Side-chain edits in a minibinder against a bacterial archease domain-containing protein

The target is a bacterial archease domain-containing protein: MTPPTSRTEEHIGEWRVSIVADTLEGVFGELARVIAHAAGDPEGEGVAWESLEVSARDPATLLVDAANELIGRGEANGVAYDELANVSLVGGEGGEVALHAQVRGRRVAHWTSPLKAATYHALALEERNGRWRAQVLFDV

The starting design is an 80-residue minibinder: QEELNLKSKYEDGRIIFEYDDGERTLRITIKVEISEEKYRELVREVREFLKELLEEFKGEITMGEVKRELLKFIYEFLRR

Predicted complex (target, then binder):
Amino acid sequence: MTPPTSRTEEHIGEWRVSIVADTLEGVFGELARVIAHAAGDPEGEGVAWESLEVSARDPATLLVDAANELIGRGEANGVAYDELANVSLVGGEGGEVALHAQVRGRRVAHWTSPLKAATYHALALEERNGRWRAQVLFDV
Amino acid sequence: QEELNLKSKYEDGRIIFEYDDGERTLRITIKVEISEEKYRELVREVREFLKELLEEFKGEITMGEVKRELLKFIYEFLRR
Repeated sequence: MTPPTSRTEEHIGEWRVSIVADTLEGVFGELARVIAHAAGDPEGEGVAWESLEVSARDPATLLVDAANELIGRGEANGVAYDELANVSLVGGEGGEVALHAQVRGRRVAHWTSPLKAATYHALALEERNGRWRAQVLFDV
Repeated sequence: QEELNLKSKYEDGRIIFEYDDGERTLRITIKVEISEEKYRELVREVREFLKELLEEFKGEITMGEVKRELLKFIYEFLRR
């Protein structure tokens, strides 16, 4: 298994984040790391594992909704949530999909993230030749 | 009775908010154990906050931004 990778392209008013991973779960893990890294260096104490549950119409939309959960919760709690565990993706009622995971991170003294929100514009998620590739645009 | 296109329920240790105005949709699930009284207070505050948010930024706020702001508000409320 190859570790997930990501690349951030900064433009006026937005960040375009591209992710490559061997699994869909790995895409979500790397997304969390990108969001947490944007919040600054987490030098505080680690927090206990918390539940992360997100549902959406499809896996691509789920990326955006999960990103916004991590941004919103992270800012409210002052925690850079950079680690996912026990990640599962399941089909939900009515054909929707759900992400279930445990999440943790470390406190940051000053929340300096430029990320306002993940958007649905230019959203991409695809699997090709056993590799997953994703793109998420963030307003900054 | 809804004053806004927002529905909520609390069961099985989960609060679920669903917003749907025919053009935009939003769903938030929070896993938490709280009293029925605190849940009702949260629902009232969420309705007020969402109403103000949508009115203040009429047409200029994305649903991603709405979700992010609402999640921040909810988690801040739950820490009280």

All structures and binding outcomes here are computed predictions, and none has been measured.

The first mutant carries Leu71Ile, in the binder's second helix, and after this edit the predicted affinity is much higher. Leucine rests only against target Glu69, whereas isoleucine also reaches Gly72 and Arg73 on the same target helix. Branching closer to the backbone probably fits this surface better. Ile71 is carried forward in the running best.

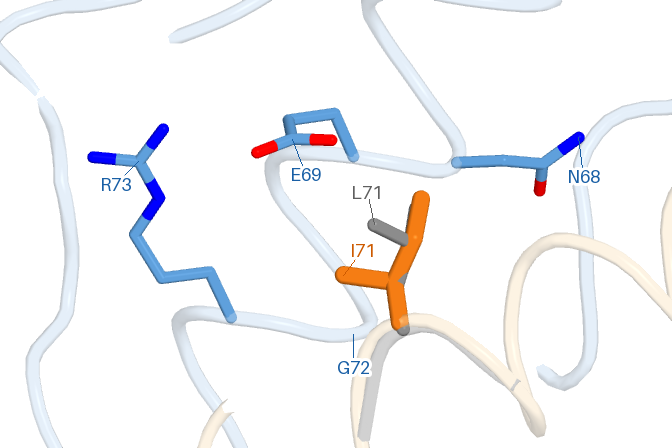
Leu71Ile, with the old side chain in gray, the new in orange, and target Asn68, Glu69, Gly72 and Arg73 in blue. In every panel, a dashed line is a polar contact in that particular model; the discussion ignores those that don't recur across predictions.

The Arg68Asn mutant is predicted to bind far less strongly than the running best. From the second helix, binder Arg68 lies along target Asn68, Ile71 and Gly72, forms a salt bridge with Glu75 and hydrogen-bonds to the Lys116 backbone. The mutant cannot be placed reliably, presumably because a short, neutral asparagine cannot span those partners.

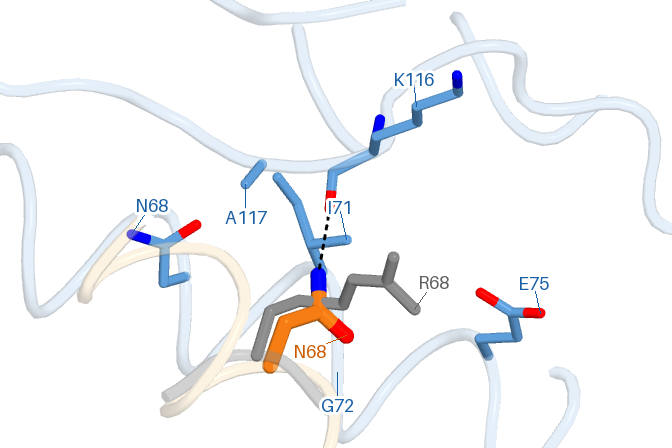
Arg68Asn beside target Asn68, Ile71, Gly72, Glu75 and Lys116.

Gly64Arg, set against the running best, is modelled as a much weaker binder. Gly64, early in the binder's second helix, hydrogen-bonds through its backbone to target Asn68. With arginine there is no dependable bound structure, which suggests that this close approach leaves little room for a side chain.

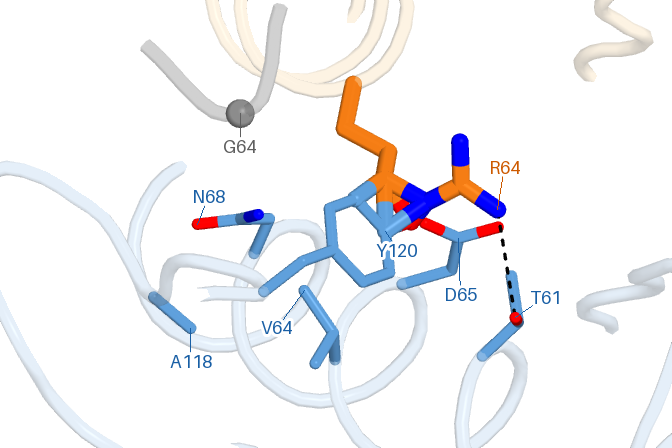
Gly64Arg among target Thr61, Val64, Asp65, Asn68 and Tyr120.

Following Tyr75Leu, the computed complex shows severely impaired binding. The tyrosine, late in the second helix, hydrogen-bonds to target Glu69 and Arg73 and leans against that arginine. Leucine offers neither a ring nor a hydroxyl, which may be why the binder finds no settled position.

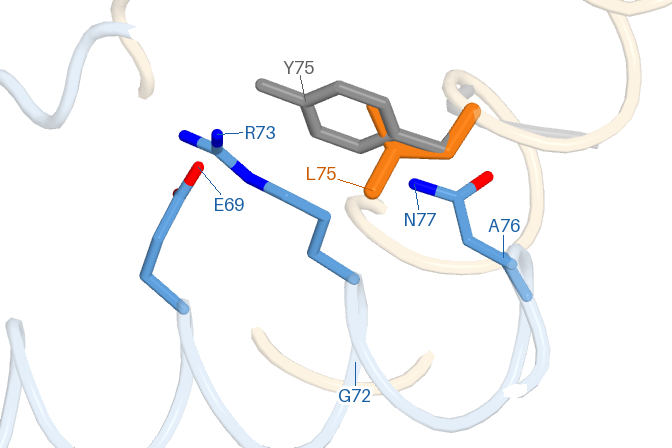
Tyr75Leu laid onto the earlier design's pose, near target Glu69 and Arg73.

The Lys31Pro substitution, in the binder's third strand, greatly enhances predicted affinity. Lysine touches target Ser51, while proline touches both Ser51 and Glu53. Elsewhere, binder Thr29 meets target Glu53, binder Arg24 meets target Tyr120, and binder Lys67 bonds to the backbone of target Asp65, although Tyr75 gives up its bond to target Glu69. Proline may stiffen the strand and seat the whole binder better. Pro31 is kept.

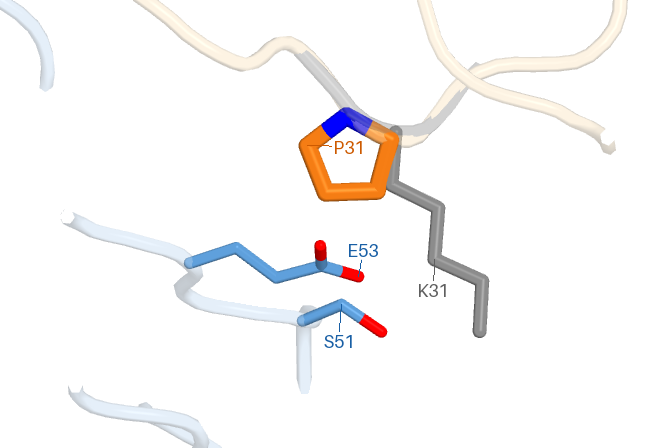
Lys31Pro opposite target Ser51 and Glu53.

Phe57His/Lys67Tyr seems roughly neutral for predicted binding. Position 57, in the binder's first helix, has no lasting target contact with either side chain. In the second helix, Tyr67 keeps the lysine's packing against target Asp65, Asn68 and Glu69, but loses the Asp65 backbone bond and the Glu69 salt bridge. The ring's broad surface may make up the difference. The pair is not adopted.

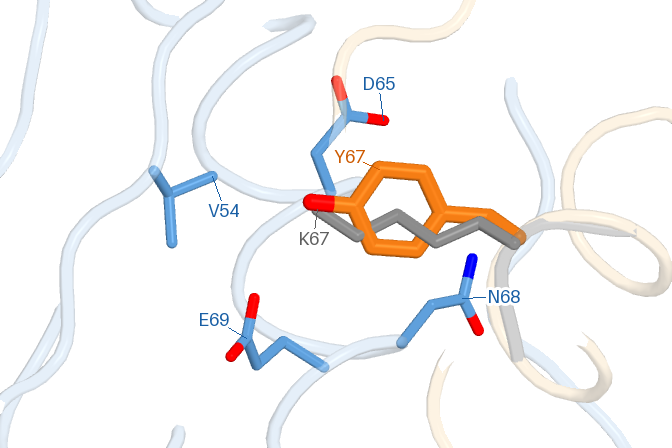
Lys67Tyr with target Val54, Asp65, Asn68 and Glu69.

After Arg27Ser, in the third strand, the expected affinity is about the same. Arginine pairs with target Glu96, whereas serine only grazes target Ser55. That salt bridge appears to contribute little, as is common for charge pairs open to water. The running best retains Arg27.

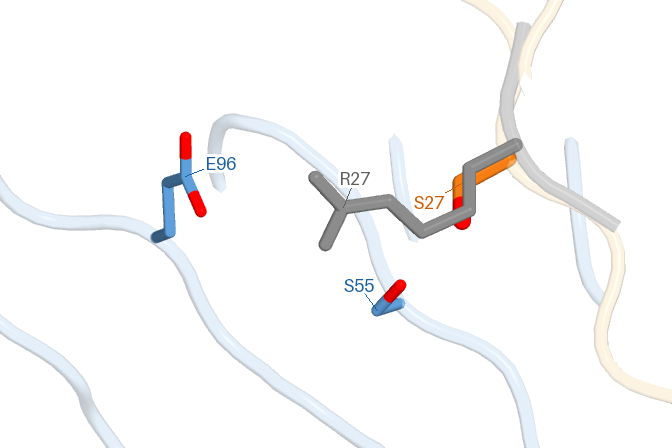
Arg27Ser near target Ser55 and Glu96.

The Glu76Leu mutant is predicted to bind less strongly than the running best. Both side chains reach from the second helix to target Ala76, so the local contact does not explain the drop. Further away, binder Arg24 leaves target Tyr120, and binder Lys67 gains a salt bridge to target Asp65 while losing that residue's backbone and its contact with target Asn68. A small shift in seating may be responsible.

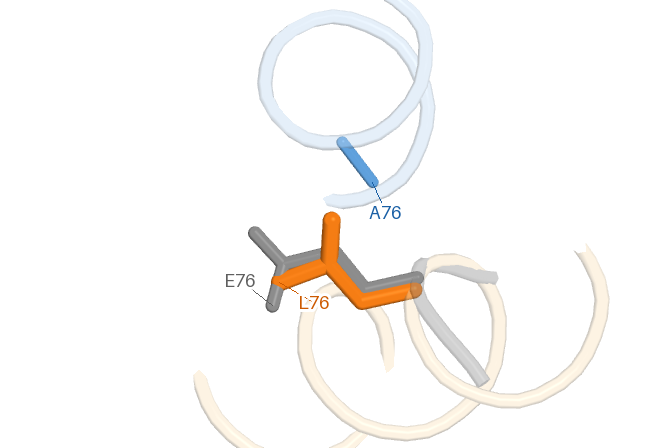
Glu76Leu next to target Ala76.

Compared with the running best, Tyr75Phe is a far weaker binder in the prediction. The edit removes only the hydroxyl from a residue that lies against target Arg73 and hydrogen-bonds to it, yet no reliable complex remains. The ring alone is apparently not enough.

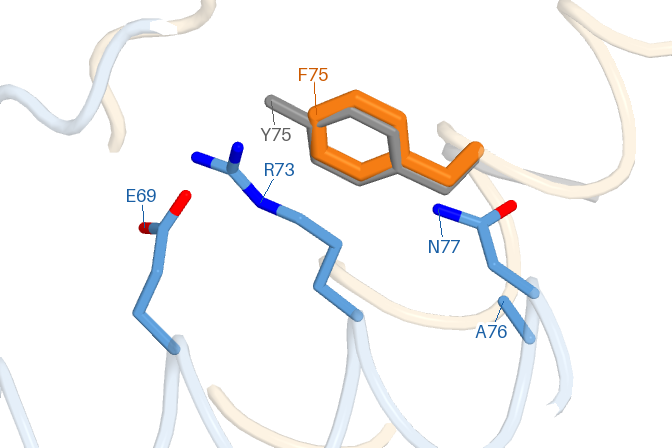
Tyr75Phe laid onto the earlier design's pose, with target Glu69, Arg73, Ala76 and Asn77.

Following Tyr75Arg, modelled binding is again badly impaired. The tyrosine's hold on target Arg73 gives way to an uncertain placement. Arginine can donate hydrogen bonds, but it lacks the rigid phenol ring and would bring a positive charge next to another. The replacements together suggest that this site needs both ring and hydroxyl.

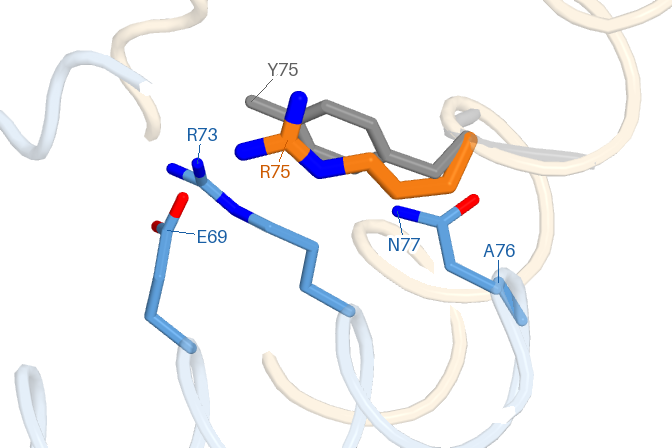
Tyr75Arg laid onto the earlier design's pose, beside target Glu69 and Arg73.

The Arg68Ala/Arg79Ile double substitution sharply reduces predicted affinity. Binder Arg68 ties together target Glu75 and the Lys116 backbone, while Arg79, at the end of the same binder helix, only brushes target Ala76 and Asn77. The mutant has no well-defined binding position. Losing Arg68 is a plausible cause given Arg68Asn, but the two edits cannot be separated here.

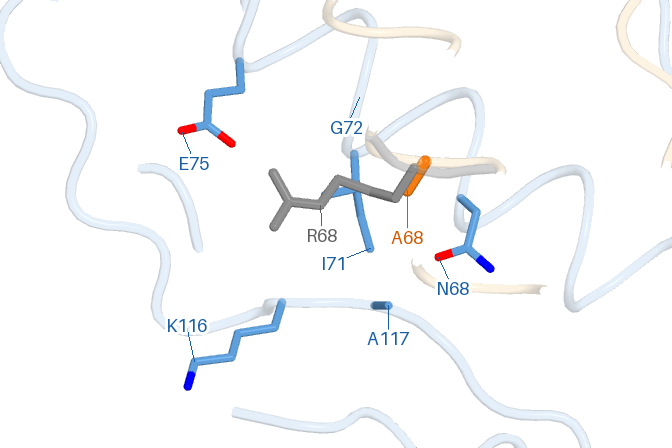
Arg68Ala laid onto the earlier design's pose, near target Asn68, Ile71, Glu75 and Lys116.

Arg14Met, in the second strand, seems to hurt predicted binding greatly. Methionine still touches target Glu53 but cannot replace the arginine's salt bridge to it. Binder Lys67 also loses its contacts with target Glu69 and the Asp65 backbone, and new hydrogen bonds from binder Arg27 and Tyr75 to target Ser55 and Glu69, respectively, do not compensate. Target Glu53 appears to need a positive partner.

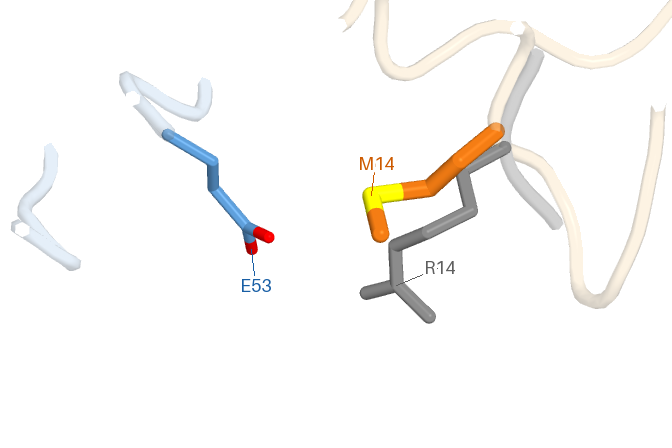
Arg14Met facing target Glu53.

After Ile71Phe, the computed affinity is essentially unchanged. Phenylalanine covers target Glu69 and Gly72 but misses the isoleucine's contact with Arg73. Binder Lys67 trades target Asn68 and the Asp65 backbone for an Asp65 salt bridge and a hydrogen bond to target Tyr120, which binder Arg24 no longer touches. Reaching target Gly72 may be what sets both isoleucine and phenylalanine apart from leucine. The binder keeps Ile71.

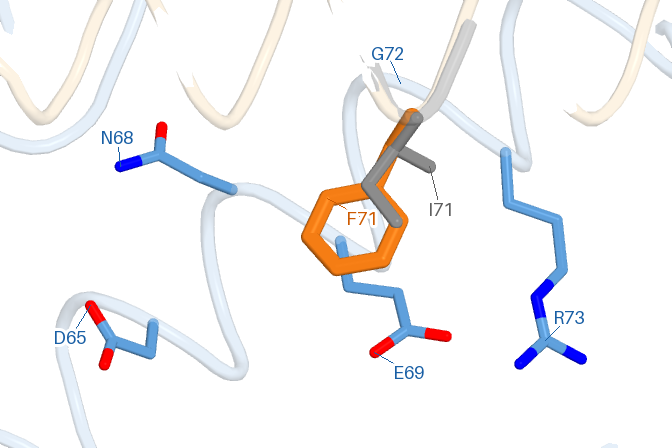
Ile71Phe against target Glu69, Gly72 and Arg73.

The Arg79Tyr mutant is expected to bind much less strongly than the running best. The arginine only skims target Ala76 and Asn77, yet with tyrosine the binder cannot be positioned with any certainty. Such light contacts do not explain so large a loss, though the result warns that Arg79Ile may also have mattered in the earlier pair.

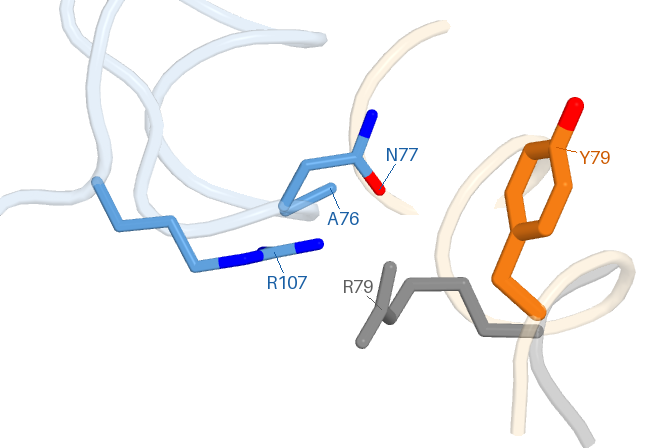
Arg79Tyr laid onto the earlier design's pose, with target Ala76, Asn77 and Arg107.

Asp21Asn/Lys67Tyr, set against the running best, is a far weaker predicted binder. Asp21 sits in a binder loop without stable target contact, Lys67 engages target Asp65, Asn68 and Glu69, and the mutant yields no trustworthy complex. Since Lys67Tyr is tolerated alongside Phe57His, suspicion falls on Asp21Asn or on the combination, but the contacts supply no mechanism.

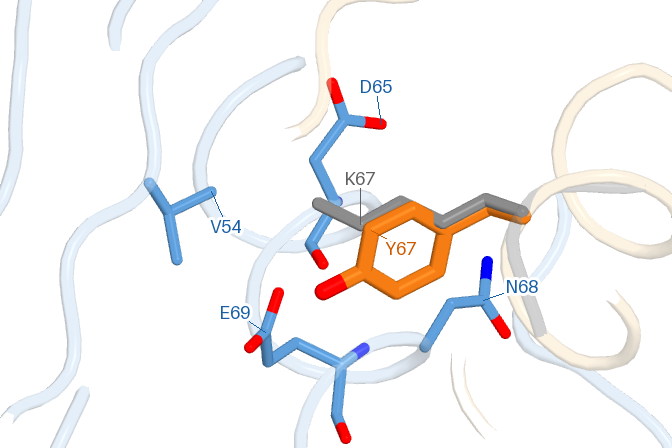
Lys67Tyr laid onto the earlier design's pose, over target Asp65, Asn68 and Glu69.

Following Arg24Phe/Gly64Arg, the modelled complex shows greatly impaired binding. In the binder's loop, Phe24 loses the arginine's contact with target Tyr120. Arg64 reaches target Thr119 and pairs with Asp139, but the backbone bond to target Asn68 is gone. Binder Thr29 and Glu65 also part from target Glu53 and Ala117, respectively, while polar contacts shift at binder Lys67 and Tyr75. Gly64Arg is damaging alone, so it may suffice to explain this loss despite its new salt bridge.

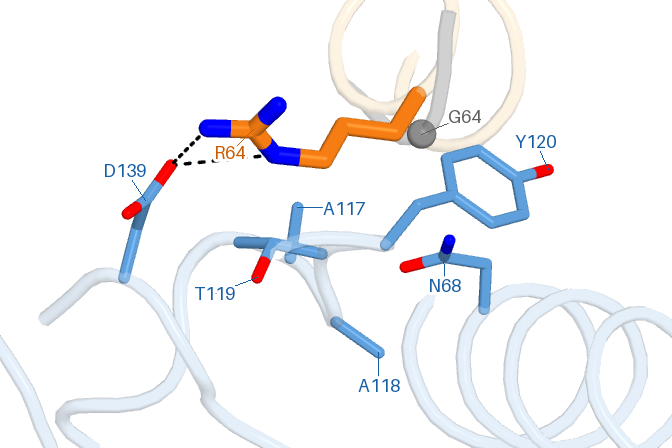
Gly64Arg with target Asn68, Thr119, Tyr120 and Asp139.

The Glu65Tyr/Lys67Tyr substitution, in the second helix, enhances predicted affinity. Binder Glu65 touches target Ala117 but lies close to the like charge of target Asp139, and Tyr65 keeps the contact without that repulsion. Tyr67 covers target Asp65, Asn68 and Glu69 without the lysine's polar bonds. Relief of the charge clash is a reasonable explanation, although neither edit is tested alone. Both are carried forward.

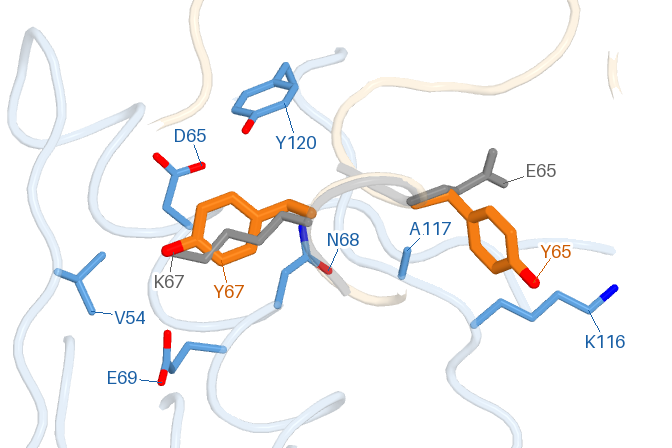
Glu65Tyr/Lys67Tyr among target Asp65, Asn68, Glu69, Ala117 and Tyr120.

Lys72Arg appears to make little difference to computed binding. Either side chain extends from the second helix across target Gly72, Glu75 and Ala76, but only lysine forms a salt bridge with Glu75. That bridge seems dispensable, perhaps because binder Arg68 also pairs with this glutamate. Lys72 stays.

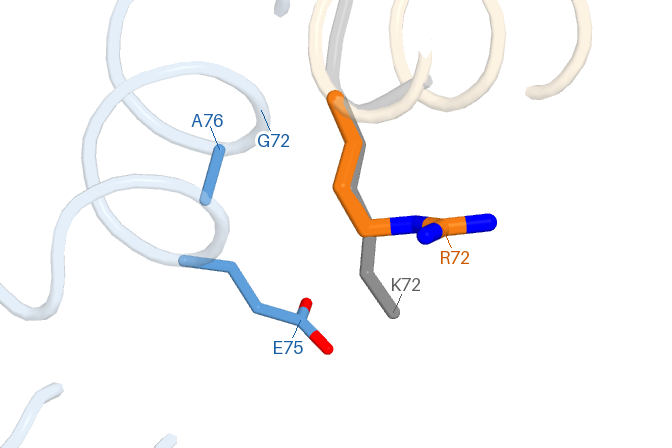
Lys72Arg alongside target Gly72, Glu75 and Ala76.

After Met63Phe/Ile71Leu, the predicted affinity is much lower. At binder position 63, early in the second helix, both side chains make only glancing contact with target Tyr120. Leu71 retains target Glu69 but lets go of Gly72 and Arg73. This reverses the favorable Leu71Ile edit and probably accounts for the loss, though a contribution from Phe63 cannot be excluded.

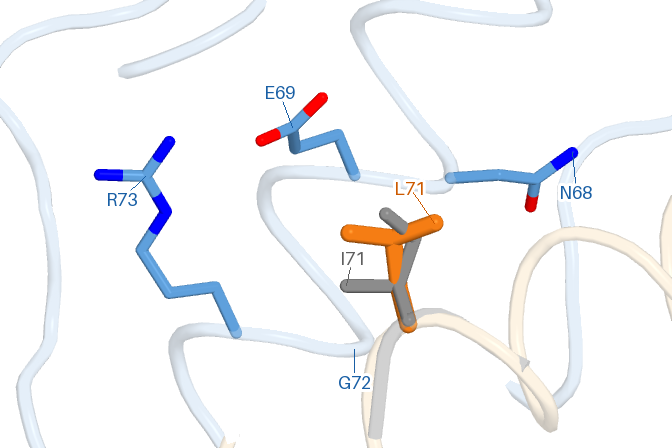
Ile71Leu beside target Asn68, Glu69, Gly72 and Arg73.

The best design overall carries Lys31Pro/Glu65Tyr/Lys67Tyr/Leu71Ile. It has a confidently modelled interface and is predicted to bind far better than the starting design.

Its sequence is: QEELNLKSKYEDGRIIFEYDDGERTLRITIPVEISEEKYRELVREVREFLKELLEEFKGEITMGYVYRELIKFIYEFLRR

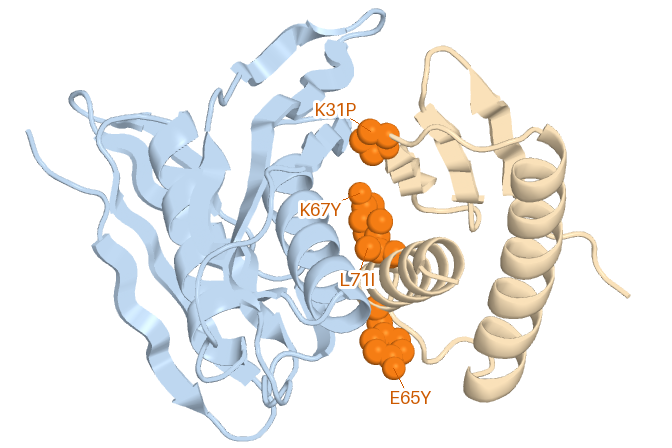
The final complex, with the target in pale blue, the binder in pale orange and the side chains that differ from the start as orange spheres.

The predictions favor a binder helix fitted closely against the target helix that runs through Asp65 to Asn77. On the binder, that means glycine at 64 for a backbone bond to target Asn68, arginine at 68 to link target Glu75 with the Lys116 backbone, and tyrosine at 75 for target Arg73. Binder position 71 does best with isoleucine or phenylalanine, both of which reach target Gly72. Tyrosines at binder positions 65 and 67 help as a pair, possibly by removing an acid near target Asp139. On the binder's strands, Arg14 supplies a positive partner for target Glu53, and Pro31 sits against target Ser51 and Glu53.

The predictions tolerate serine at binder position 27 and arginine at 72, so not every salt bridge needs preserving. They disfavor arginine at 64, shorter side chains at 68, leucine at 71, methionine at 14 and every replacement tried for Tyr75. They also favor keeping binder Glu76 and Arg79, where leucine and tyrosine, respectively, cost more than the light contacts would suggest.